# Nanobody variants against ALKBH5

The target is the RNA demethylase ALKBH5 (UniProt Q08BA6).

Target sequence: ESEYEERRDAEARRVKSGIKQASIFTLEECARIEAKIDEVVAKADKGLYREHTVDRAPLRNKYFFGEGYTYGAQLEKRGPGQERLYSKGEVDDIPDWVHELVIDRLVTHGVIPEGFVNSAVINDYQPGGCIVSHVDPIHIFERPIVSVSFFSDSALCFGCKFLFKPIRVSEPVLHLPVRRGSVTVLSGYAADDITHCIRPQDIKERRAVIILRKTRADAPRLDS

Starting nanobody: EVQLVESGGGLVKPGGSLRLSCAASGRTFSEKAAAWFRQAPGKEREFVSAIWAGGSTTYADSVKGRFTISRDNAKNSLYLQMNSLRAEDTAVYYCAADHWAMYGYLPEEYDYWGQGTLVTVSS

Predicted starting complex, target first:
Amino acid sequence: ESEYEERRDAEARRVKSGIKQASIFTLEECARIEAKIDEVVAKADKGLYREHTVDRAPLRNKYFFGEGYTYGAQLEKRGPGQERLYSKGEVDDIPDWVHELVIDRLVTHGVIPEGFVNSAVINDYQPGGCIVSHVDPIHIFERPIVSVSFFSDSALCFGCKFLFKPIRVSEPVLHLPVRRGSVTVLSGYAADDITHCIRPQDIKERRAVIILRKTRADAPRLDS
Amino acid sequence: EVQLVESGGGLVKPGGSLRLSCAASGRTFSEKAAAWFRQAPGKEREFVSAIWAGGSTTYADSVKGRFTISRDNAKNSLYLQMNSLRAEDTAVYYCAADHWAMYGYLPEEYDYWGQGTLVTVSS
Repeated sequence: ESEYEERRDAEARRVKSGIKQASIFTLEECARIEAKIDEVVAKADKGLYREHTVDRAPLRNKYFFGEGYTYGAQLEKRGPGQERLYSKGEVDDIPDWVHELVIDRLVTHGVIPEGFVNSAVINDYQPGGCIVSHVDPIHIFERPIVSVSFFSDSALCFGCKFLFKPIRVSEPVLHLPVRRGSVTVLSGYAADDITHCIRPQDIKERRAVIILRKTRADAPRLDS
Repeated sequence: EVQLVESGGGLVKPGGSLRLSCAASGRTFSEKAAAWFRQAPGKEREFVSAIWAGGSTTYADSVKGRFTISRDNAKNSLYLQMNSLRAEDTAVYYCAADHWAMYGYLPEEYDYWGQGTLVTVSS
């Protein structure tokens, strides 16, 4: 028991070593960005994006820009390493406002270098939405993985197991708050060596996140 | 570069109220996490409350419902409204700020600190 607690505490410290968070986006900036996210949602609801830009699931929609990738049901083999980038042109380009309102601010604050980002995804959660434990695919994306939270506060949980009958989520190694307007940067152990999730109980109100990444030059792509 | 100066401390009776202010020079509070900490004589510095650039707030359990953190970005100022004061609230109160605060309640997360303002709650 005390050895178990010591190992968990040691792992939590390793996870923390790969996390940086910054308070950057002001109330006014958040409101502007949130209005733009609502415009994305409305445009998607009218069917005005390319097919692979929009990925719908109960209580969580994803909007891929610049680059998108396959996961889940479209794969014959499942699990780490099976993800593939969609062919060029299968997702819409990163909107200008994402560059102007989000990426440029991150560059100005030294979070990422200019020209780093070629993939932006918006995840839009309704209350009770979640994302199961995963690692952002190492063979697709470089590190760091950068995200910015909007609308409401939530938490990113590291190291949870999902169990069945009934569905249960184990106690996290680390429960990281992700606050409106704050930037989370994952690298090292936190990005590569432990899973992360968002639990349904941590989405109490509508929440969105913009995730900013760079695809690897050697990332595998689907045949067109 | 940020310099922080607290004011508004003083002597108050139990059950009373005070409002603390922290004025920043240089860069603004609008882009940083900002917090209040306090230190009673002979004790470690303890977390009181934090506010994030996006508006999120957190409070120590001992002050929830009695204290309210806020900021005025136009005046580049942070505030702590303290109501229903108790003798155990007696302390020097410090404001702090940083871009890189993760949890908000750990003093080591903050690079910028004020000099403190004394609050005494006594009959």

All structures, and all verdicts on whether a change strengthens, weakens or maintains binding, are computed rather than measured.

1. What does W52F, in the nanobody's CDR2, do to the starting design? Predicted binding is weaker, so the start remains the parent. Phe52 lies against the target's Arg179 just as Trp52 does, and the binder's Ala53 gains a contact with target Ile24, but the backbone of binder Gly54 loses its hydrogen bond to target Arg180. Either ring can stack on an arginine, though the larger one may hold the loop in a better position.

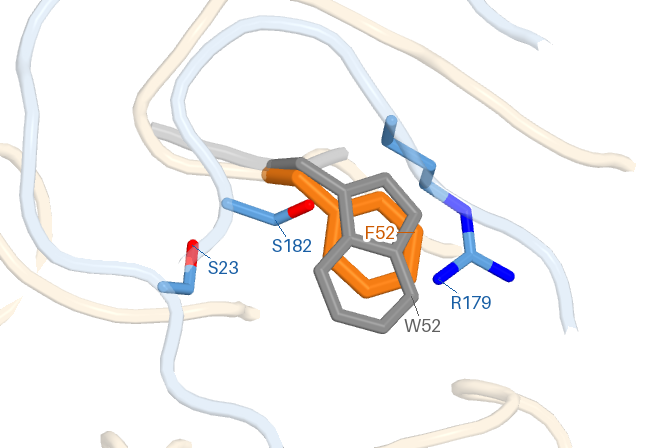
W52F with target Ser23, Arg179 and Ser182, showing the old side chain in gray, the new one in orange and the target's residues in blue. Only one of the repeated predictions is pictured each time, with dashes for its possible hydrogen bonds; the description keeps to bonds found in a majority of the models.

2. How does A53S, one position along CDR2, fare? It ranks better and becomes the parent. Ala53 hydrogen-bonds through its backbone to the target's Ser23 and Leu27. Ser53 keeps those bonds, sits against Ser23, and adds hydrogen bonds to that residue and to the backbone of target Ile24 and Phe25. A small hydroxyl seems well suited to the polar groups along this target loop.

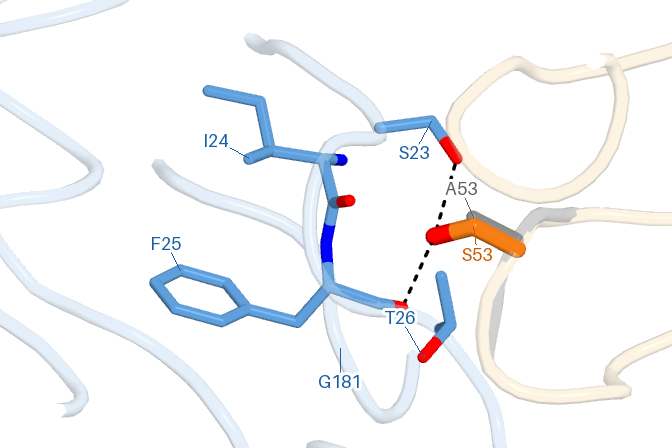
A53S with target Ser23, Ile24, Phe25, Thr26 and Gly181.

3. What about S53N at the same position? It ranks far worse, and Ser53 stays. The serine's bonds to the target stretch from Ser23 to Leu27 give way to a model that cannot place the nanobody reliably. Asparagine is also polar, but its amide is probably too large for a space that accepts alanine and favors serine.

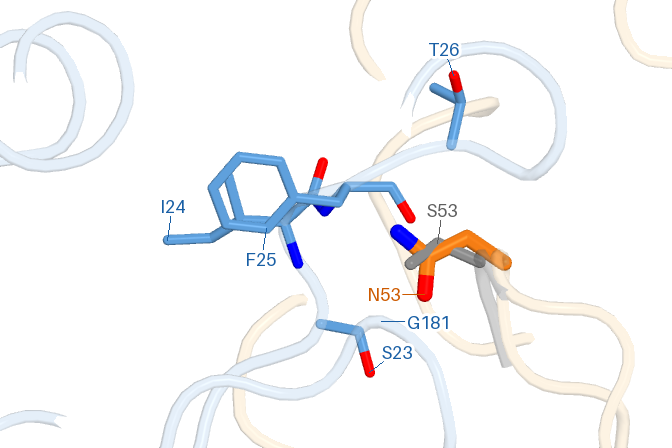
S53N with target Ser23, Ile24, Phe25, Thr26 and Gly181.

4. What follows from G54E in CDR2? The replacement is predicted to weaken binding greatly and is dropped. In the parent, the Gly54 backbone hydrogen-bonds to target Arg180, whereas the variant has no dependable docking position. An acid might look attractive near the target's arginines, but the loop may need glycine's small size or its freedom to adopt unusual backbone angles.

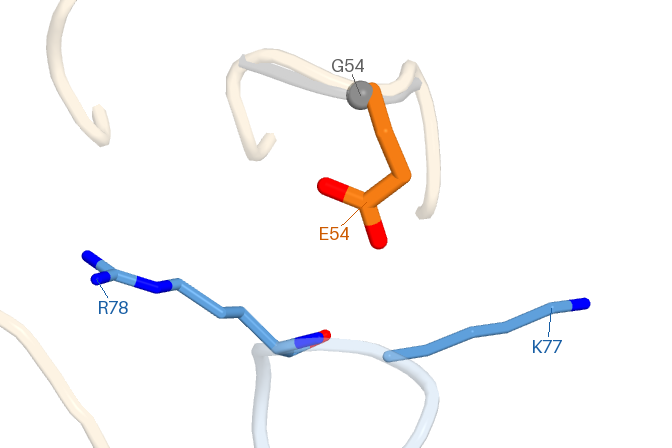
G54E with target Lys77 and Arg78, the parent overlaid on the variant's pose.

5. How does the design respond to W100S in CDR3? Predicted binding is much weaker, so Trp100 is retained. Its broad ring rests on Lys20, Gln21 and Ala22 in a target strand. Ser100 makes no lasting contact, and the nanobody docks differently, which suggests that covering this strand helps set its orientation.

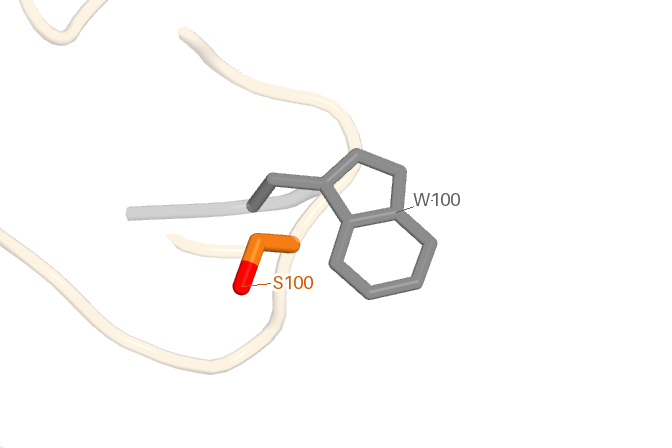
W100S, with the parent overlaid on the variant's pose.

6. What is the effect of M102Q, also in CDR3? It is expected to reduce affinity sharply, and the parent stands. Met102 nestles against the target's Ile19, Gln21 and Leu176, while its backbone hydrogen-bonds to target Arg179. With Gln102, the arrangement of the complex is uncertain. The two side chains are similar in length, so the likely problem is a polar amide facing hydrophobic isoleucine and leucine.

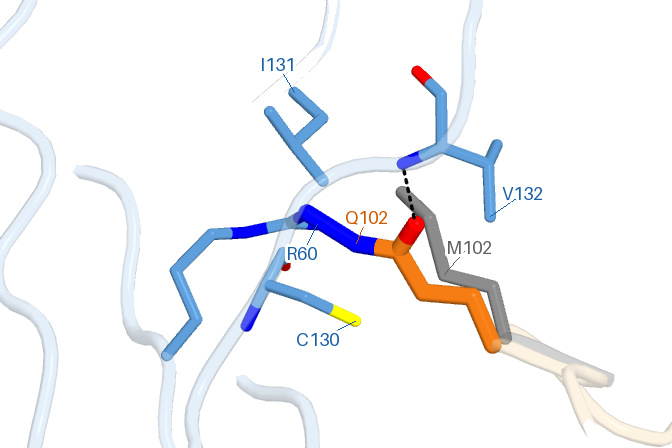
M102Q with target Arg60, Cys130, Ile131 and Val132, the parent overlaid on the variant's pose.

7. Where does S30W, in CDR1, rank? Far worse than the parent, so it is set aside. Ser30 only grazes target Thr26, yet with Trp30 no convincing binding mode emerges. Losing so slight a contact hardly explains the result; the bulky ring may instead crowd the interface or reshape CDR1.

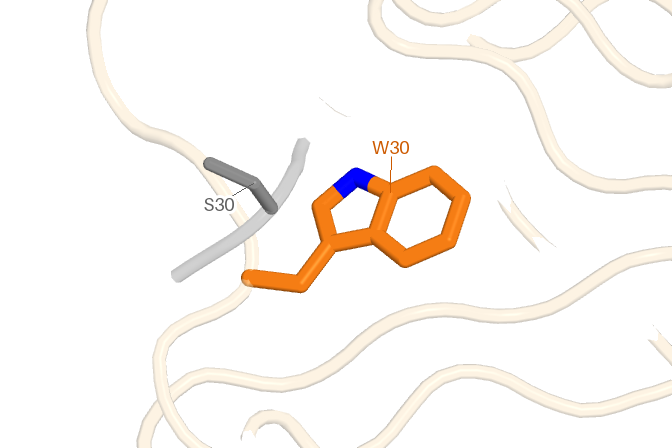
S30W, with the parent overlaid on the variant's pose.

8. What happens with A101V in CDR3? Predicted binding is much stronger, and this variant becomes the parent. Ala101 has only a glancing contact with target Gln21, whereas Val101 forms a backbone-to-backbone hydrogen bond with it. The binder's Trp100 also gains a contact with target Val111. Valine's side chain cannot make that bond, so its effect may be indirect: branched near the backbone, it favors an extended shape suited to pairing with a strand.

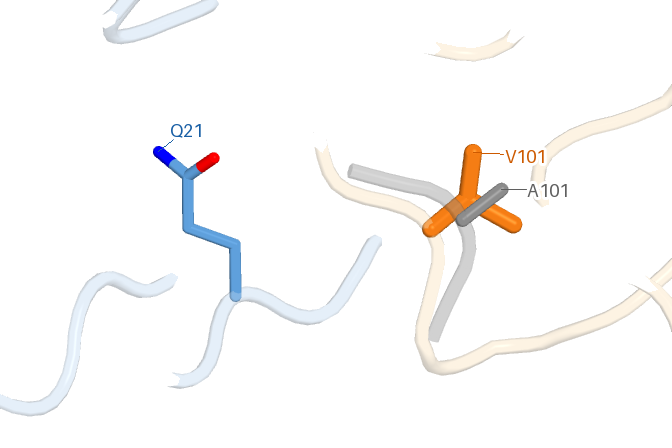
A101V with target Gln21.

9. How does K32S in CDR1 compare with this parent? It is predicted to be harmful and is not kept. Lys32 merely brushes target Ser23. Ser32 has no persistent contact, and the nanobody sits differently on the target. The long side chain may support the binding loops, although the contacts alone do not establish this.

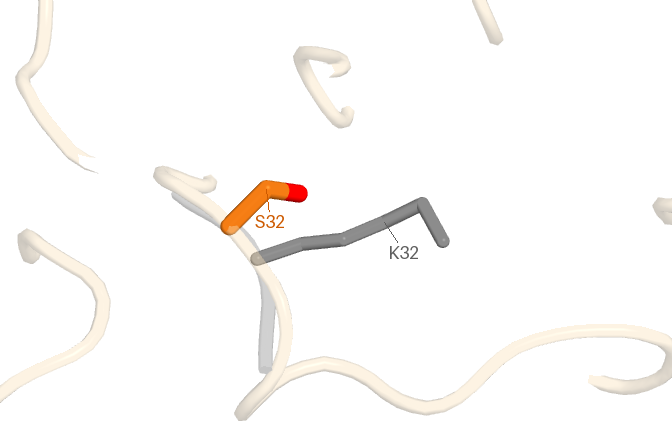
K32S, with the parent overlaid on the variant's pose.

10. What does W52Q do in CDR2? It ranks far worse, leaving Trp52 in place. The tryptophan offers a flat face to target Arg179, while the glutamine variant cannot be docked with confidence. Together with trial 1, this suggests that an aromatic ring matters here and that the larger ring serves better.

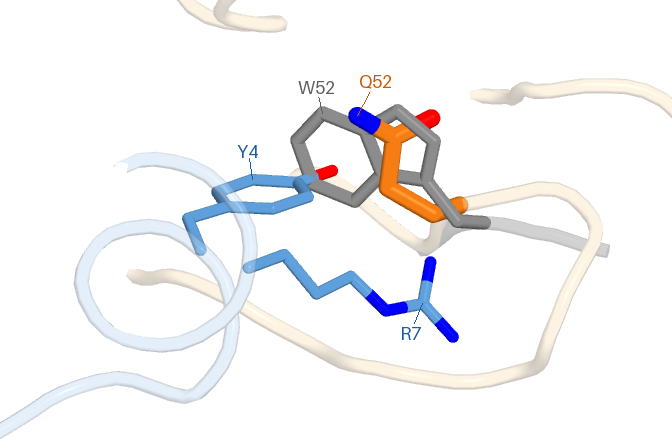
W52Q with target Tyr4 and Arg7, the parent overlaid on the variant's pose.

11. What comes of K32Y in CDR1? It ranks slightly better and is carried forward. Tyr32, like the lysine, makes only marginal contact with target Ser23. Elsewhere, binder Glu31 now rests against target Ile24, while binder Trp100 loses its contact with target Val111 and binder Val101 loses its backbone bond to target Gln21. This exchange does not clearly explain the small gain, but the results with serine, lysine and tyrosine fit a preference for a larger side chain.

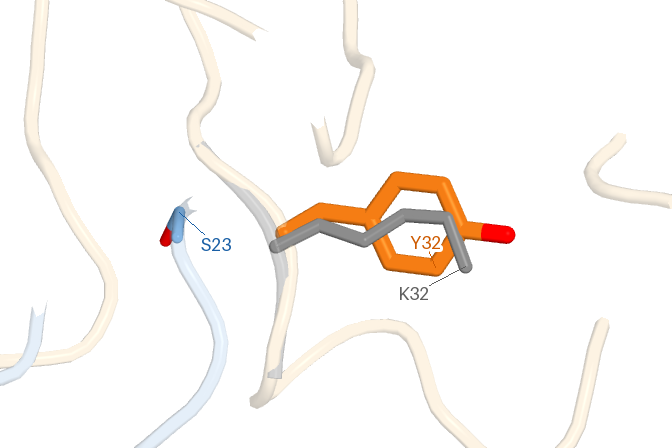
K32Y with target Ser23.

12. How does the neighboring CDR1 replacement A33N turn out? It is predicted to be very harmful, so Ala33 stays. The alanine's backbone hydrogen-bonds to target Ser23, and with asparagine the nanobody's placement becomes unreliable. The binder's Ser53 and His99 also gather around that target serine, probably leaving little room for extra atoms.

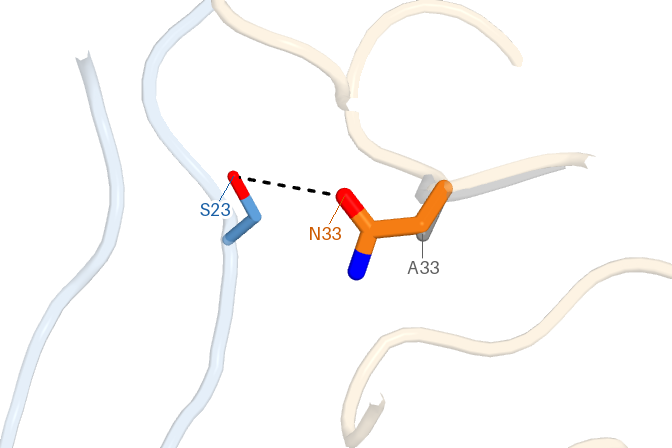
A33N with target Ser23.

13. What is the result of G54N in CDR2? Predicted binding is far weaker, and the parent is unchanged. Where Gly54 supplies a backbone bond to target Arg180, Asn54 yields no trustworthy complex. Asparagine is neutral, so charge alone is unlikely to account for the glutamate result in trial 4.

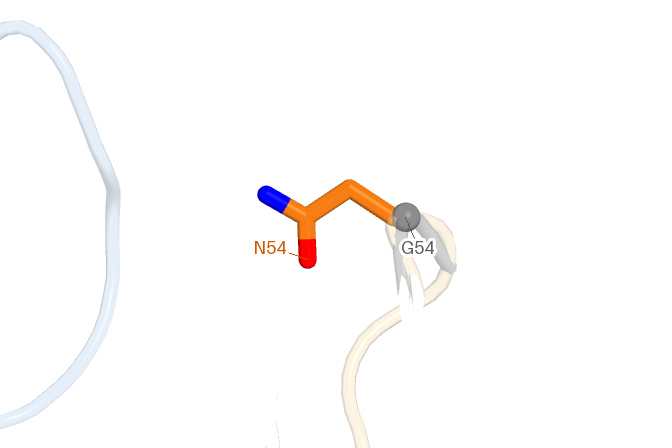
G54N, with the parent overlaid on the variant's pose.

14. How does G54F fare? It is expected to reduce affinity greatly, and Gly54 is kept. Again the backbone bond to target Arg180 gives way to an uncertain docking position. Acidic, neutral polar and aromatic side chains all rank far worse here, pointing to limited space or backbone geometry as the likely constraint.

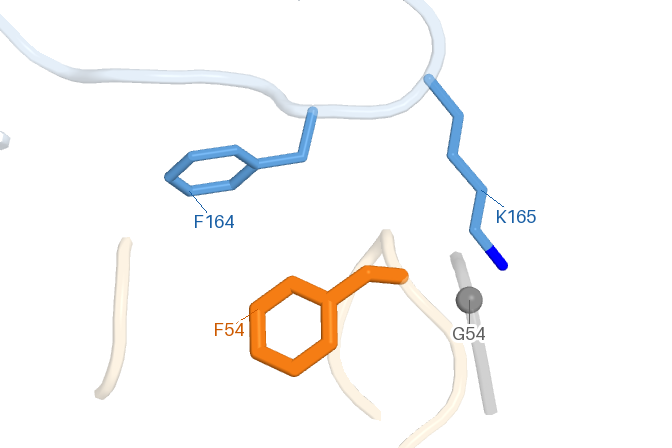
G54F with target Phe164 and Lys165, the parent overlaid on the variant's pose.

The best design of the series is the variant from trial 11. It carries K32Y, A53S and A101V, ranks far better than the start, and has a confidently predicted interface.

Final nanobody: EVQLVESGGGLVKPGGSLRLSCAASGRTFSEYAAAWFRQAPGKEREFVSAIWSGGSTTYADSVKGRFTISRDNAKNSLYLQMNSLRAEDTAVYYCAADHWVMYGYLPEEYDYWGQGTLVTVSS

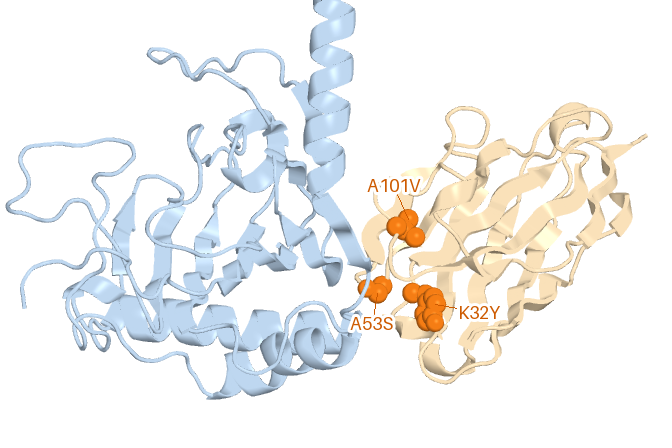
The whole final complex, with the target in pale blue, the binder in pale orange and the side chains that differ from the start as orange spheres.

The predictions favor a binder that surrounds the target's Ser23 with hydrogen bonds from all three CDRs, here through Glu31, Ala33, Ser53 and His99. Small residues appear to suit the center of this cluster: alanine at binder position 33, and serine at 53, whose hydroxyl also reaches the backbone of target Phe25. Beside it, the target's Arg179 and Arg180 are best met by a large aromatic ring at binder position 52 and glycine at 54.

Along the target strand from Ile19 to Ala22, the predictions favor a hydrophobic CDR3, with broad Trp100, branched Val101 and flexible Met102, which also reaches target Leu176. Tyrosine at binder position 32 has a slight edge over lysine.

Other modelled contacts come from positions that were not varied, so their importance is less certain. Binder Glu31 forms a salt bridge with target Arg105 and a hydrogen bond to target His109, though it lies near the like charge of target Glu29. Binder Ser56 hydrogen-bonds to target Asp153 and Arg179, and binder Tyr103 leans on target Pro177.

In the binder, the predictions argue against asparagine at 33 or 53, tryptophan at 30, serine at 32, a smaller ring at 52, and giving up the glycine at 54. They also strongly disfavor trading the packing surfaces of Trp52, Trp100 or Met102 for polar side chains.